# Editing a minibinder against a Chromatiaceae STAS domain protein

The target was a putative NTP binding protein from Chromatiaceae that contains a STAS domain.

Target sequence: MSAGKKKSAQNSVLTLGGELTIYTVTETLSRLRAYLKEHDSCELDLAGVTEIDSAGLQLLLWTRRTAAEQGARFHLAARSDAVAEVLAILQLEPVFDDGSATRAVEDPA

Starting binder sequence: GSNESEEAVLRVLRDENGNPVFILAKRVIDEDTGEIKELYSIPVPSSKAQKVFLVLLEAEENGESADEAIEKIKKIIN

The predicted pose of the binder on its target:
């Protein structure tokens, strides 16, 4: 069975693992660009991500925005404890859990 | 190094009890080799980490330098 190649037969989850940091974002960006070219939606599995820094987070936000710009939905299918903890502390869970735009946060200080 | 960039990055480390510790690091990246050298780092209180991250986001969107972002962050931390 092969419909047109454009419609991915698996419409699959992209799995990222290891570090998602300043050391790896250039390679990860290349994978994300290729994935977004071939899929109607962006589903990321981050269960294997052992470390994340602000550069990695900025790349995830770029991915979410880029998916939206091309009409694709964005979804974090899974996340490691390392990723989940950072998202919680930085109050980014709503951005990634419901697909909303980046949440504006009033500074209480 | 002629093809270098400077980046400000908010790192997440862990203390002895496993709790996250945030630091703001200024790094130089050799774009040809990927070599990274940390020039200095500044501790960031956990209560300020989100605001610091938002400054880094804004700096990237506006094309601000690492130094410009860091100076804004220093005002937040003080």
């Amino acid at each position: 069975m092969s419909a047109g190649k454009k419609k991915s037969a698996q419409n699959s989850v992209l799995t990222l693992g290891g570090e998602l940091t300043i050391y790896t974002v250039t390679e990860t960006l290349s994978r994300l660009r290729a994935y977004l070219k071939e899929h109607d939606s962006c589903e990321l599995d981050l269960a294997g991500v052992t470390e994340i820094d602000s550069a990695g987070l900025q790349l995830l936000l770029w991915t979410r925005r880029t998916a939206a710009e091309q009409g694709a939905r964005f979804h974090l299918a899974a996340r490691s404890d390392a990723v989940a903890e950072v998202l919680a502390i930085l109050q980014l869970e709503p951005v990634f859990d419901d697909g909303s735009a980046t949440r504006a946060v009033e500074d209480p200080a | 190094g002629s093809n270098e960039s400077e980046e400000a990055v908010l790192r997440v480390l862990r203390d002895e009890n496993g709790n996250p510790v945030f630091i703001l690091a200024k790094r130089v990246i050799d774009e040809d080799t990927g070599e990274i050298k940390e020039l200095y780092s500044i501790p960031v209180p956990s209560s300020k980490a989100q605001k610091v991250f938002l400054v880094l986001l804004e700096a990237e969107e506006n094309g601000e330098s690492a130094d410009e972002a860091i100076e804004k962050i220093k005002k937040i931390i003080n």

All structures and binding effects described here were computed, and only experiments could confirm them.

## Design 1: p.Val9Arg/p.Ile36Phe

In the starting binder, Val9 on the first strand lay against target Asp53, and Ile36 on the third strand touched target Ile22 and Tyr23. With arginine and phenylalanine in their places, predicted affinity decreased sharply. The complex could not be modelled reliably. The larger side chains may have crowded these target loops, but neither edit could be blamed alone. The starting binder remained the current lead.

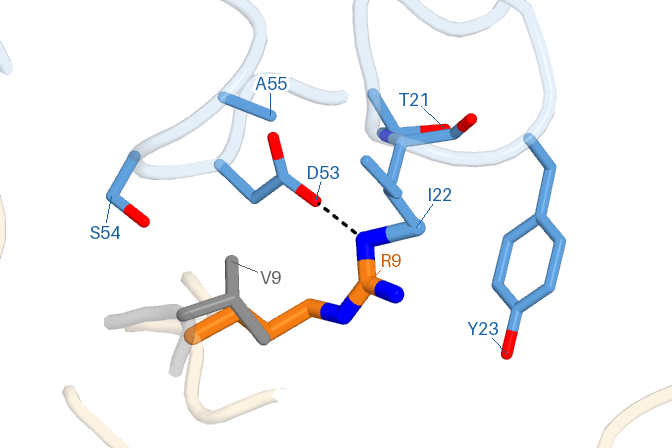
Binder edit p.Val9Arg, with the old side chain in gray, the new one in orange, and target residues including Ile22, Tyr23 and Asp53 in blue. Dashes in these pictures mark polar contacts in a single prediction; only those that persist from model to model count as bonds in the text.

## Design 2: p.Leu57Tyr/p.Glu60Phe

Aromatic residues replaced two on the binder's first helix: Leu57, which touched target Gln58 and Leu61, and Glu60, which hydrogen-bonded to Gln58. This design was predicted to bind far worse. Tyr57 kept the leucine's partners, Phe60 only grazed Gln58, and binder Arg11 gained a salt bridge to target Glu51. The rings may have fitted poorly against the target helix, though the contacts did not clearly explain so large a loss.

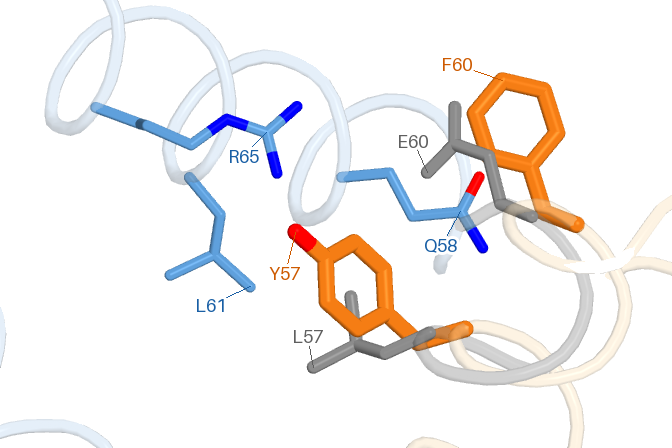
Binder edits p.Leu57Tyr/p.Glu60Phe beside target Gln58, Leu61 and Arg65.

## Design 3: p.Leu10Ile

Binder Leu10, whose backbone hydrogen-bonded to target Ser54 from the first strand, became its isomer isoleucine. Computed binding went down. The hydrogen bonds survived and Ile10 even added packing against Ser54, so the contacts offered no explanation. Isoleucine branches closer to the backbone, which may have suited this site less well.

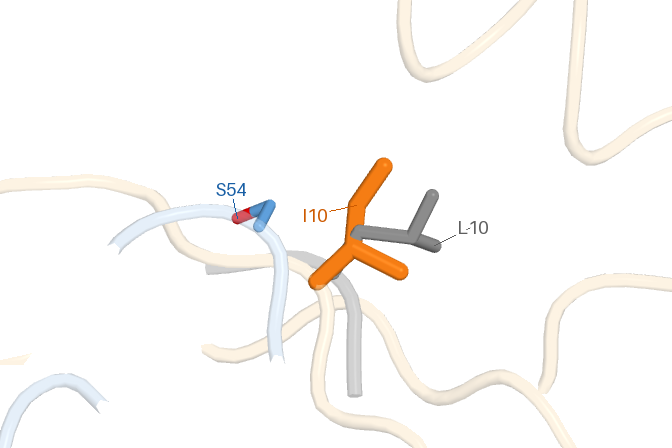
Binder edit p.Leu10Ile beside target Ser54.

## Design 4: p.Ile36Val/p.Phe53Ser

Binder Ile36, next to target Ile22 and Tyr23, was shortened to valine. Serine replaced Phe53, which reached from the binder's first helix into a patch formed by target Ser54, Leu57, Gln58, Leu61, Leu90 and Leu92. Together the edits were expected to reduce affinity greatly.

The binder shifted, with Val36 retaining only Tyr23 and Ser53 scarcely reaching Leu90 and Leu92. A small polar group cannot cover a leucine-rich surface as a phenyl ring does, which was a likely cause, although the valine may have contributed.

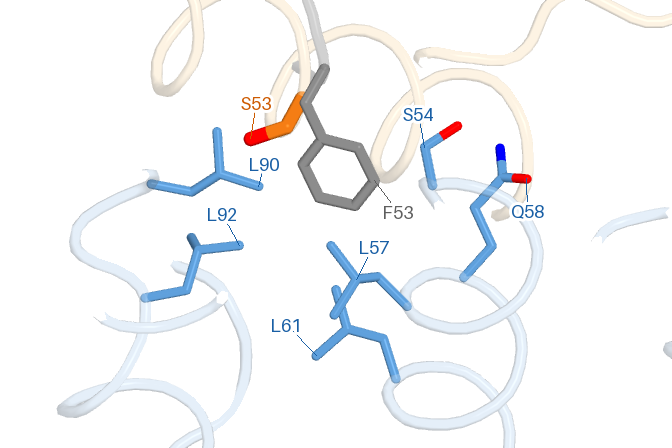
Binder edit p.Phe53Ser with target Leu57, Gln58, Leu61, Leu90 and Leu92.

## Design 5: p.Pro20Gly

Glycine replaced Pro20, which rested on target Glu85 and Ile89 from the binder's second strand. Predicted affinity decreased. Gly20 made a backbone hydrogen bond to Glu85 but gave up Ile89, and binder Arg27 lost touch with target Ile22. The new bond probably could not substitute for a side chain covering the nonpolar Ile89.

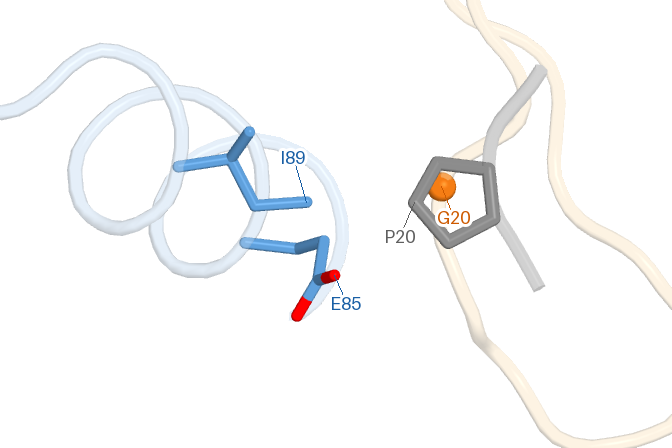
Binder edit p.Pro20Gly near target Glu85 and Ile89.

## Design 6: p.Arg14Asn/p.Glu60Ser

Two charged binder residues became shorter and neutral: Arg14, on the first strand and salt-bridged to target Glu85, and Glu60, hydrogen-bonded to target Gln58. The result was predicted to bind worse than the current lead. Asn14 held Glu85 through a hydrogen bond, while Ser60 hardly reached Gln58. Giving up the charge pair was a plausible cost, but this design did not separate the edits.

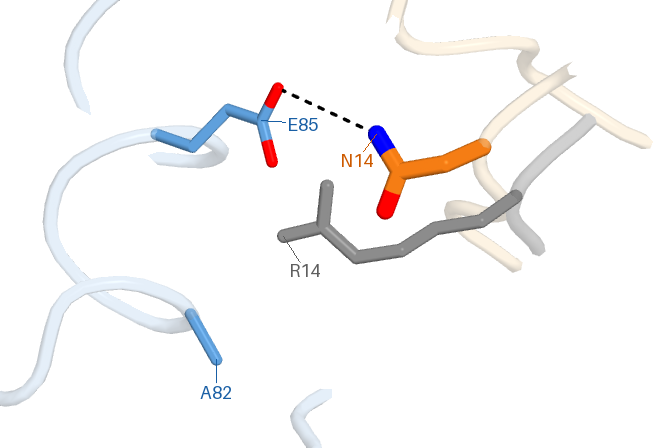
Binder edit p.Arg14Asn near target Ala82 and Glu85.

## Design 7: p.Arg14Leu

Here binder Arg14, the partner of target Glu85, was changed alone, to leucine. Computed binding went down steeply. Leu14 made only glancing contact with Glu85, and binder Pro20 also lost its contact with that residue. Leucine offers a carboxylate neither a charge nor a hydrogen bond, which may explain why it fared worse than the design containing asparagine.

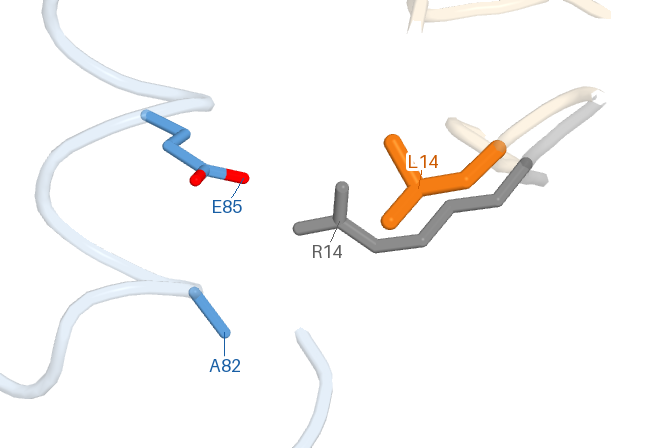
Binder edit p.Arg14Leu near target Ala82 and Glu85.

## Design 8: p.Lys51Glu/p.Glu60Leu

On the binder's first helix, Lys51 touched target Asp107 and had its charge reversed, while Glu60, bonded to target Gln58, became leucine. The pair was expected to hurt binding. Glu51 had no lasting contact with the target, and Leu60 leaned on Gln58 without a hydrogen bond. Repulsion between Glu51 and Asp107 was one possible reason, though it was not tested alone.

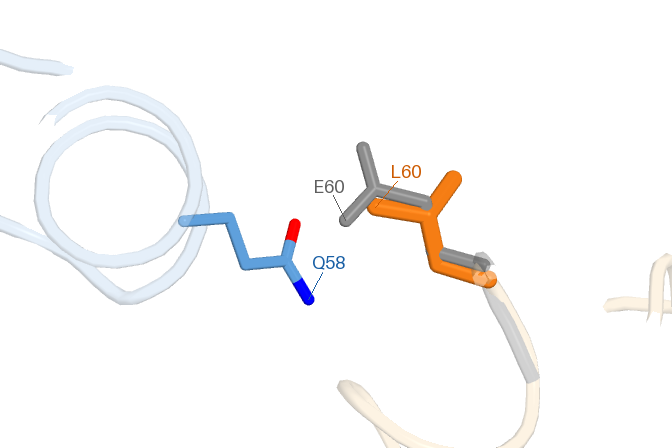
Binder edit p.Glu60Leu beside target Gln58.

## Design 9: p.Leu10Tyr/p.Phe53Gln

Tyrosine replaced binder Leu10, the backbone partner of target Ser54, and glutamine replaced binder Phe53 in the target's leucine-rich patch. Predicted affinity decreased greatly, and no dependable bound arrangement emerged. A polar amide was probably a poor match for the leucines, and the bulky tyrosine may also have disturbed the first strand.

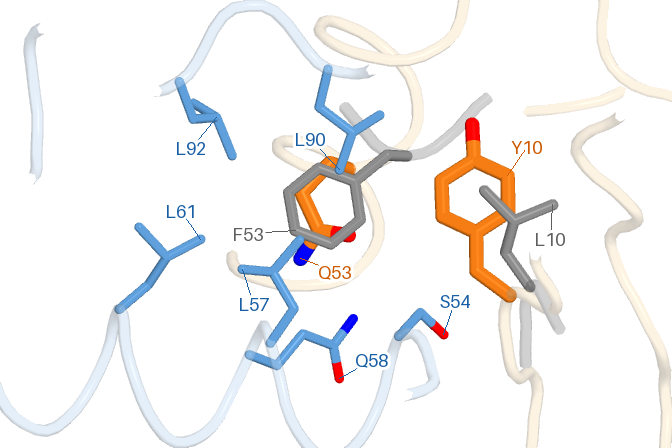
Binder edits p.Leu10Tyr/p.Phe53Gln with target Ser54, Leu57, Gln58, Leu61, Leu90 and Leu92.

## Design 10: p.Phe53Asn

Binder Phe53, seated among the target's leucines, was next changed to asparagine with no accompanying edit. The binder was predicted to bind far worse and could not be placed on the target with confidence. Because this edit stood alone, it suggested that burial of the large nonpolar ring anchored the interface.

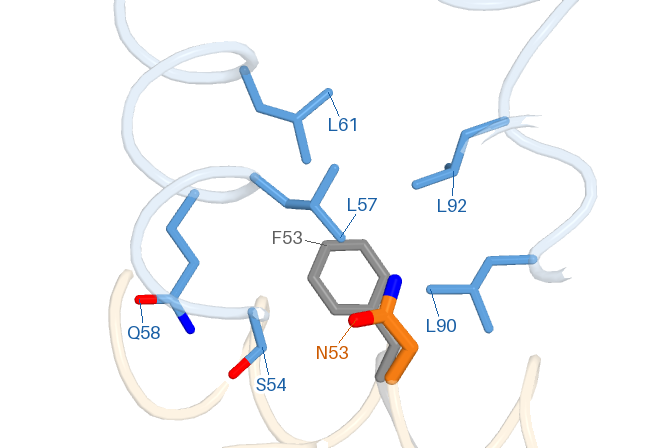
Binder edit p.Phe53Asn with target Leu57, Gln58, Leu61, Leu90 and Leu92.

## Design 11: p.Val12Phe

Val12, on the binder's first strand, touched target Val86 and was enlarged to phenylalanine. Computed binding went up, and this design became the current lead. Phe12 kept Val86 and also reached target Ile52, Asp53, Ser54 and Leu90. The ring probably filled space that valine had left open between a target loop and the neighbouring helices, burying more nonpolar surface.

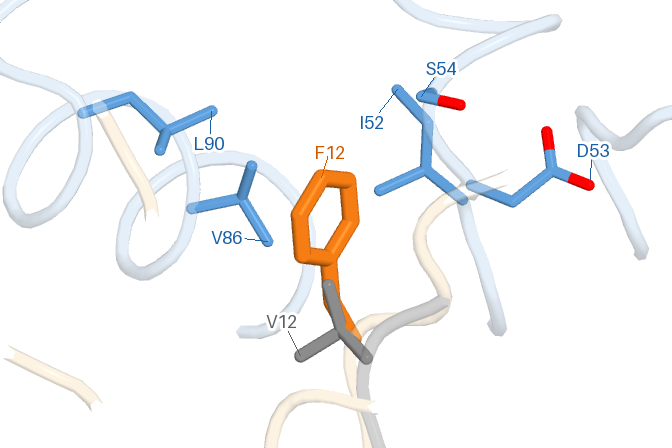
Binder edit p.Val12Phe among target Ile52, Asp53, Ser54, Val86 and Leu90.

## Design 12: p.Glu60Ala

With Phe12 carried forward, binder Glu60, hydrogen-bonded to target Gln58, was trimmed to alanine. Predicted affinity was essentially unchanged, and the edit was not kept. Ala60 only brushed Gln58, and binder Val9 lost a contact it had with target Ile22 in the current lead. The hydrogen bond apparently contributed little, perhaps because water could replace it, so its loss was unlikely to explain designs 2, 6 and 8.

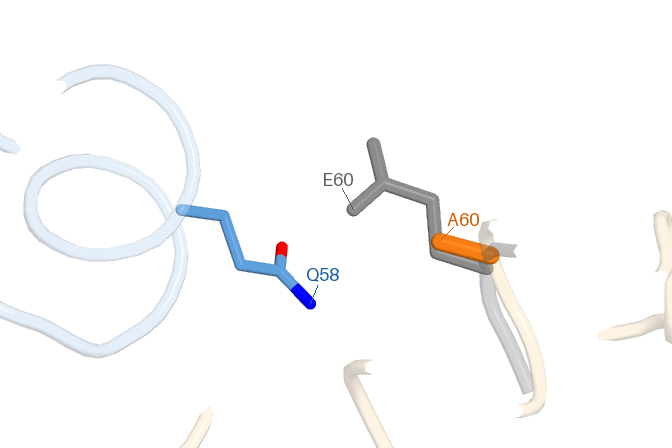
Binder edit p.Glu60Ala beside target Gln58.

## Design 13: p.Val9Ala

Alanine replaced binder Val9, which lay against target Ile22 in the current lead. The edit was expected to reduce affinity markedly. Ala9 made only faint contact with target Ser54, while binder Arg27 gained a salt bridge to target Asp53. Design 12 had lost the Ile22 contact without penalty, so that loss seemed an incomplete explanation. Valine's branched beta carbon favors strands, and alanine may have supported the first strand less well.

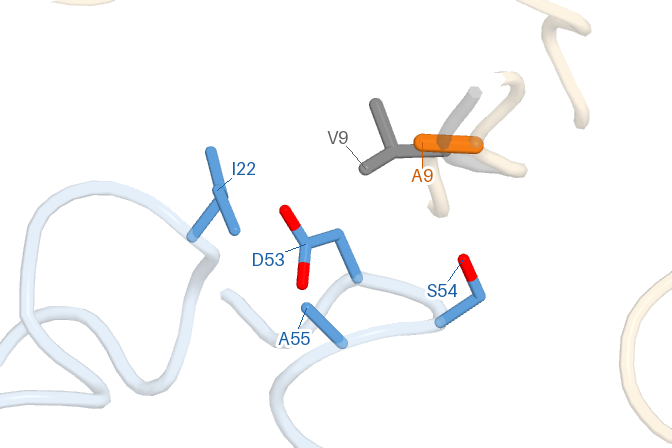
Binder edit p.Val9Ala near target Ile22, Asp53, Ser54 and Ala55.

## Design 14: p.Pro20Arg/p.Gln50Lys

Arginine replaced binder Pro20, which now touched target Ile89. Lysine replaced Gln50 of the binder's first helix, which contacted target Leu90 and Gln91 and hydrogen-bonded to the Leu90 backbone. Computed binding stayed about level, and the current lead was retained.

Arg20 kept Ile89 and added a salt bridge to target Glu85. Lys50 kept both neighbours but moved its hydrogen bond to Gln91, and binder Val9 lost target Ile22. The edits may each have been neutral, or their effects may have cancelled.

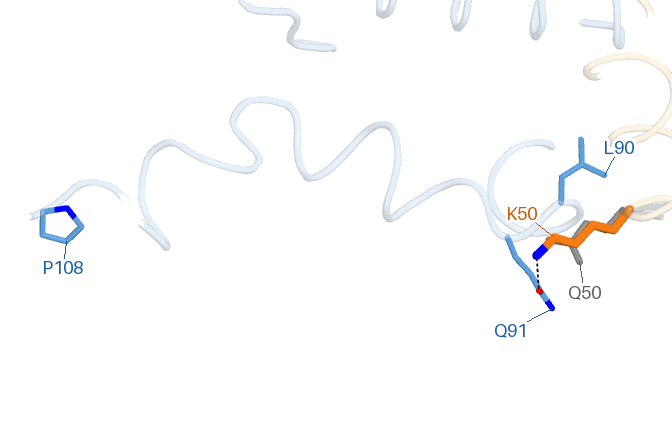
Binder edit p.Gln50Lys near target Leu90, Gln91 and Pro108.

## Design 15: p.Phe53Val

Binder Phe53, spanning the target's leucine-rich patch, was exchanged for the smaller but still nonpolar valine. Predicted affinity decreased sharply. Val53 reached only target Leu90. Binder Gln50 also lost its packing with target Gln91, and binder Glu60 its bond to target Gln58. Nonpolar character alone was apparently insufficient without the ring's reach.

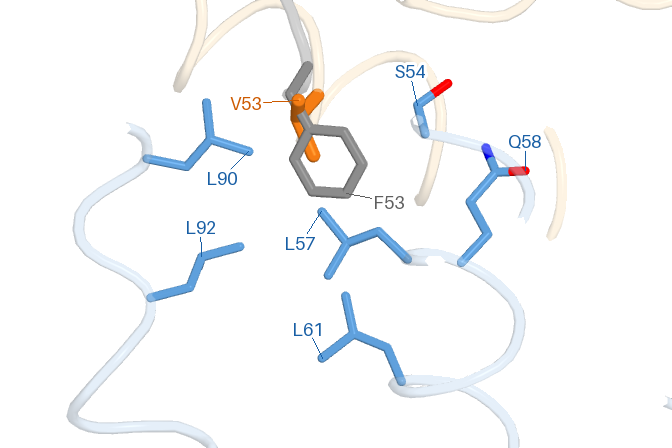
Binder edit p.Phe53Val with target Leu57, Gln58, Leu61, Leu90 and Leu92.

## Design 16: p.Val9Thr/p.Pro20His

Binder Val9, against target Ile22, became threonine, and binder Pro20, against target Ile89, became histidine. The combination was predicted to bind better and became the current lead.

Thr9 kept Ile22, and His20 touched both Glu85 and Ile89 of the target, although binder Phe12 lost target Ile52 and Ser54. Threonine preserves valine's branching, and histidine offers a polar ring that could suit a partly charged, partly nonpolar surface. Either edit, or both, could have supplied the gain.

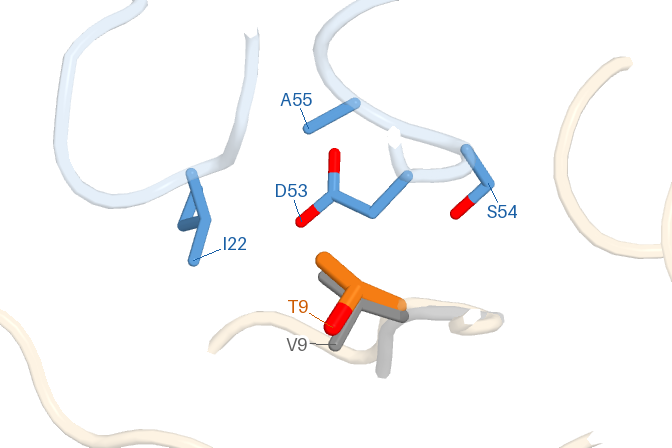
Binder edit p.Val9Thr near target Ile22, Asp53, Ser54 and Ala55.

## Design 17: p.Leu10Ile/p.Phe53Ile

In the binder now carrying Thr9, Phe12 and His20, isoleucine replaced both Leu10, bonded to target Ser54, and Phe53, in the leucine-rich patch. Computed binding went down by a wide margin. Ile10 kept the backbone bonds, but Ile53 touched only target Leu90. Target Gln58 gained contact with binder Leu57 but lost a hydrogen bond to the backbone of binder Leu56. Both edits probably contributed, given designs 3 and 15.

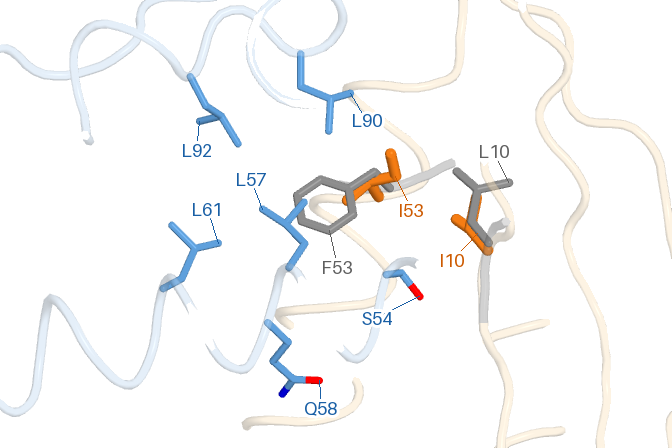
Binder edits p.Leu10Ile/p.Phe53Ile with target Ser54, Leu57, Gln58, Leu61, Leu90 and Leu92.

## Design 18: p.Leu10Asp

Aspartate replaced binder Leu10, which held target Ser54 through its backbone. This edit was expected to hurt binding severely. Asp10 had no stable target contact, and the binder moved: its Glu7 and Thr9 left target Ile22, its Phe12 left target Asp53, and its Phe22 met target Ser54, Val86 and Leu90. Aspartate is charged and poorly suited to strands, so it may have unsettled the backbone that made the bonds.

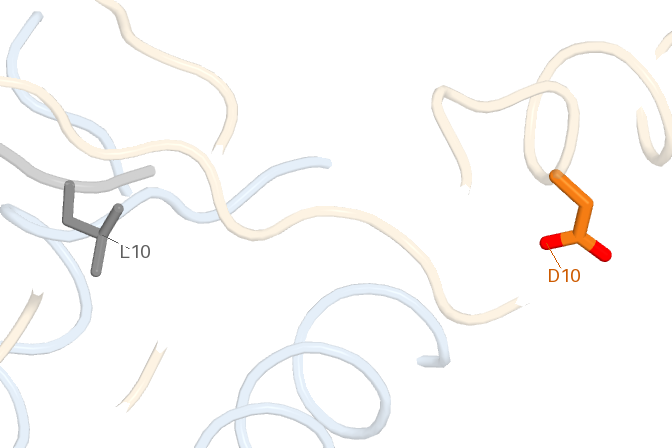
Binder edit p.Leu10Asp, with the old binder laid onto the new pose and no target residue close enough to draw.

## Design 19: p.Arg27Tyr

Arg27, on the binder's second strand, lay against target Ile22 and Tyr23 and was changed to tyrosine. Predicted affinity increased, making this the current lead. Tyr27 kept both partners, while binder Ile36 lost Ile22. No added contact explained the gain, but a rigid aromatic ring may have matched these largely nonpolar loop residues better than a flexible, charged chain.

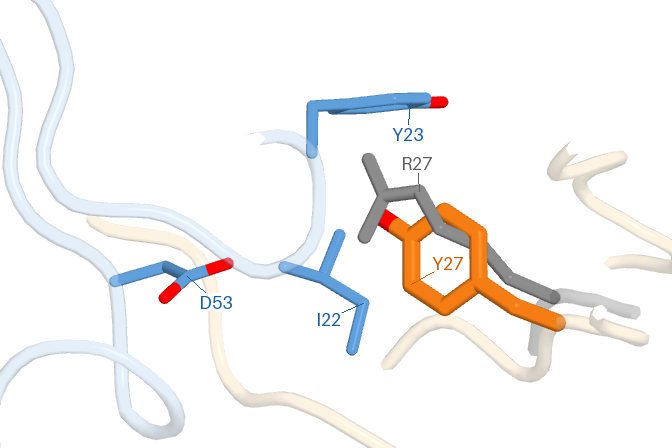
Binder edit p.Arg27Tyr near target Ile22, Tyr23 and Asp53.

## The final design and what the target favored

The best design overall was design 19, carrying p.Val9Thr/p.Val12Phe/p.Pro20His/p.Arg27Tyr. It was predicted to bind far better than the starting binder, and its interface was modelled with confidence.

Final binder sequence: GSNESEEATLRFLRDENGNHVFILAKYVIDEDTGEIKELYSIPVPSSKAQKVFLVLLEAEENGESADEAIEKIKKIIN

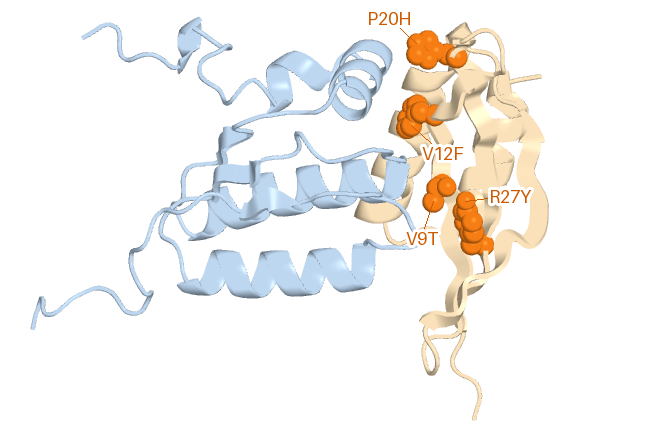
The whole final complex, with the target in pale blue, the binder in pale orange and the side chains that differ from the start as orange spheres.

The predictions favored aromatic binder residues on the target's nonpolar surfaces: Phe53 in the leucine-rich patch, Phe12 by target Val86 and Leu90, and Tyr27 on target Ile22 and Tyr23. Along the binder's first strand, they favored a beta-branched residue at position 9, leucine at position 10 with its backbone bonded to target Ser54, and arginine at position 14 opposite target Glu85. Binder position 20 appeared to accept varied side chains that reached target Ile89, while the hydrogen bond from binder Glu60 seemed dispensable.

The predictions argued against smaller or polar replacements for binder Phe53, alanine at position 9, isoleucine or aspartate at 10, leucine at 14 and glycine at 20. Bulkier pairs at binder positions 9 and 36, or 57 and 60, were also disfavored, as was Glu51 with Leu60, though these were assessed only in combination.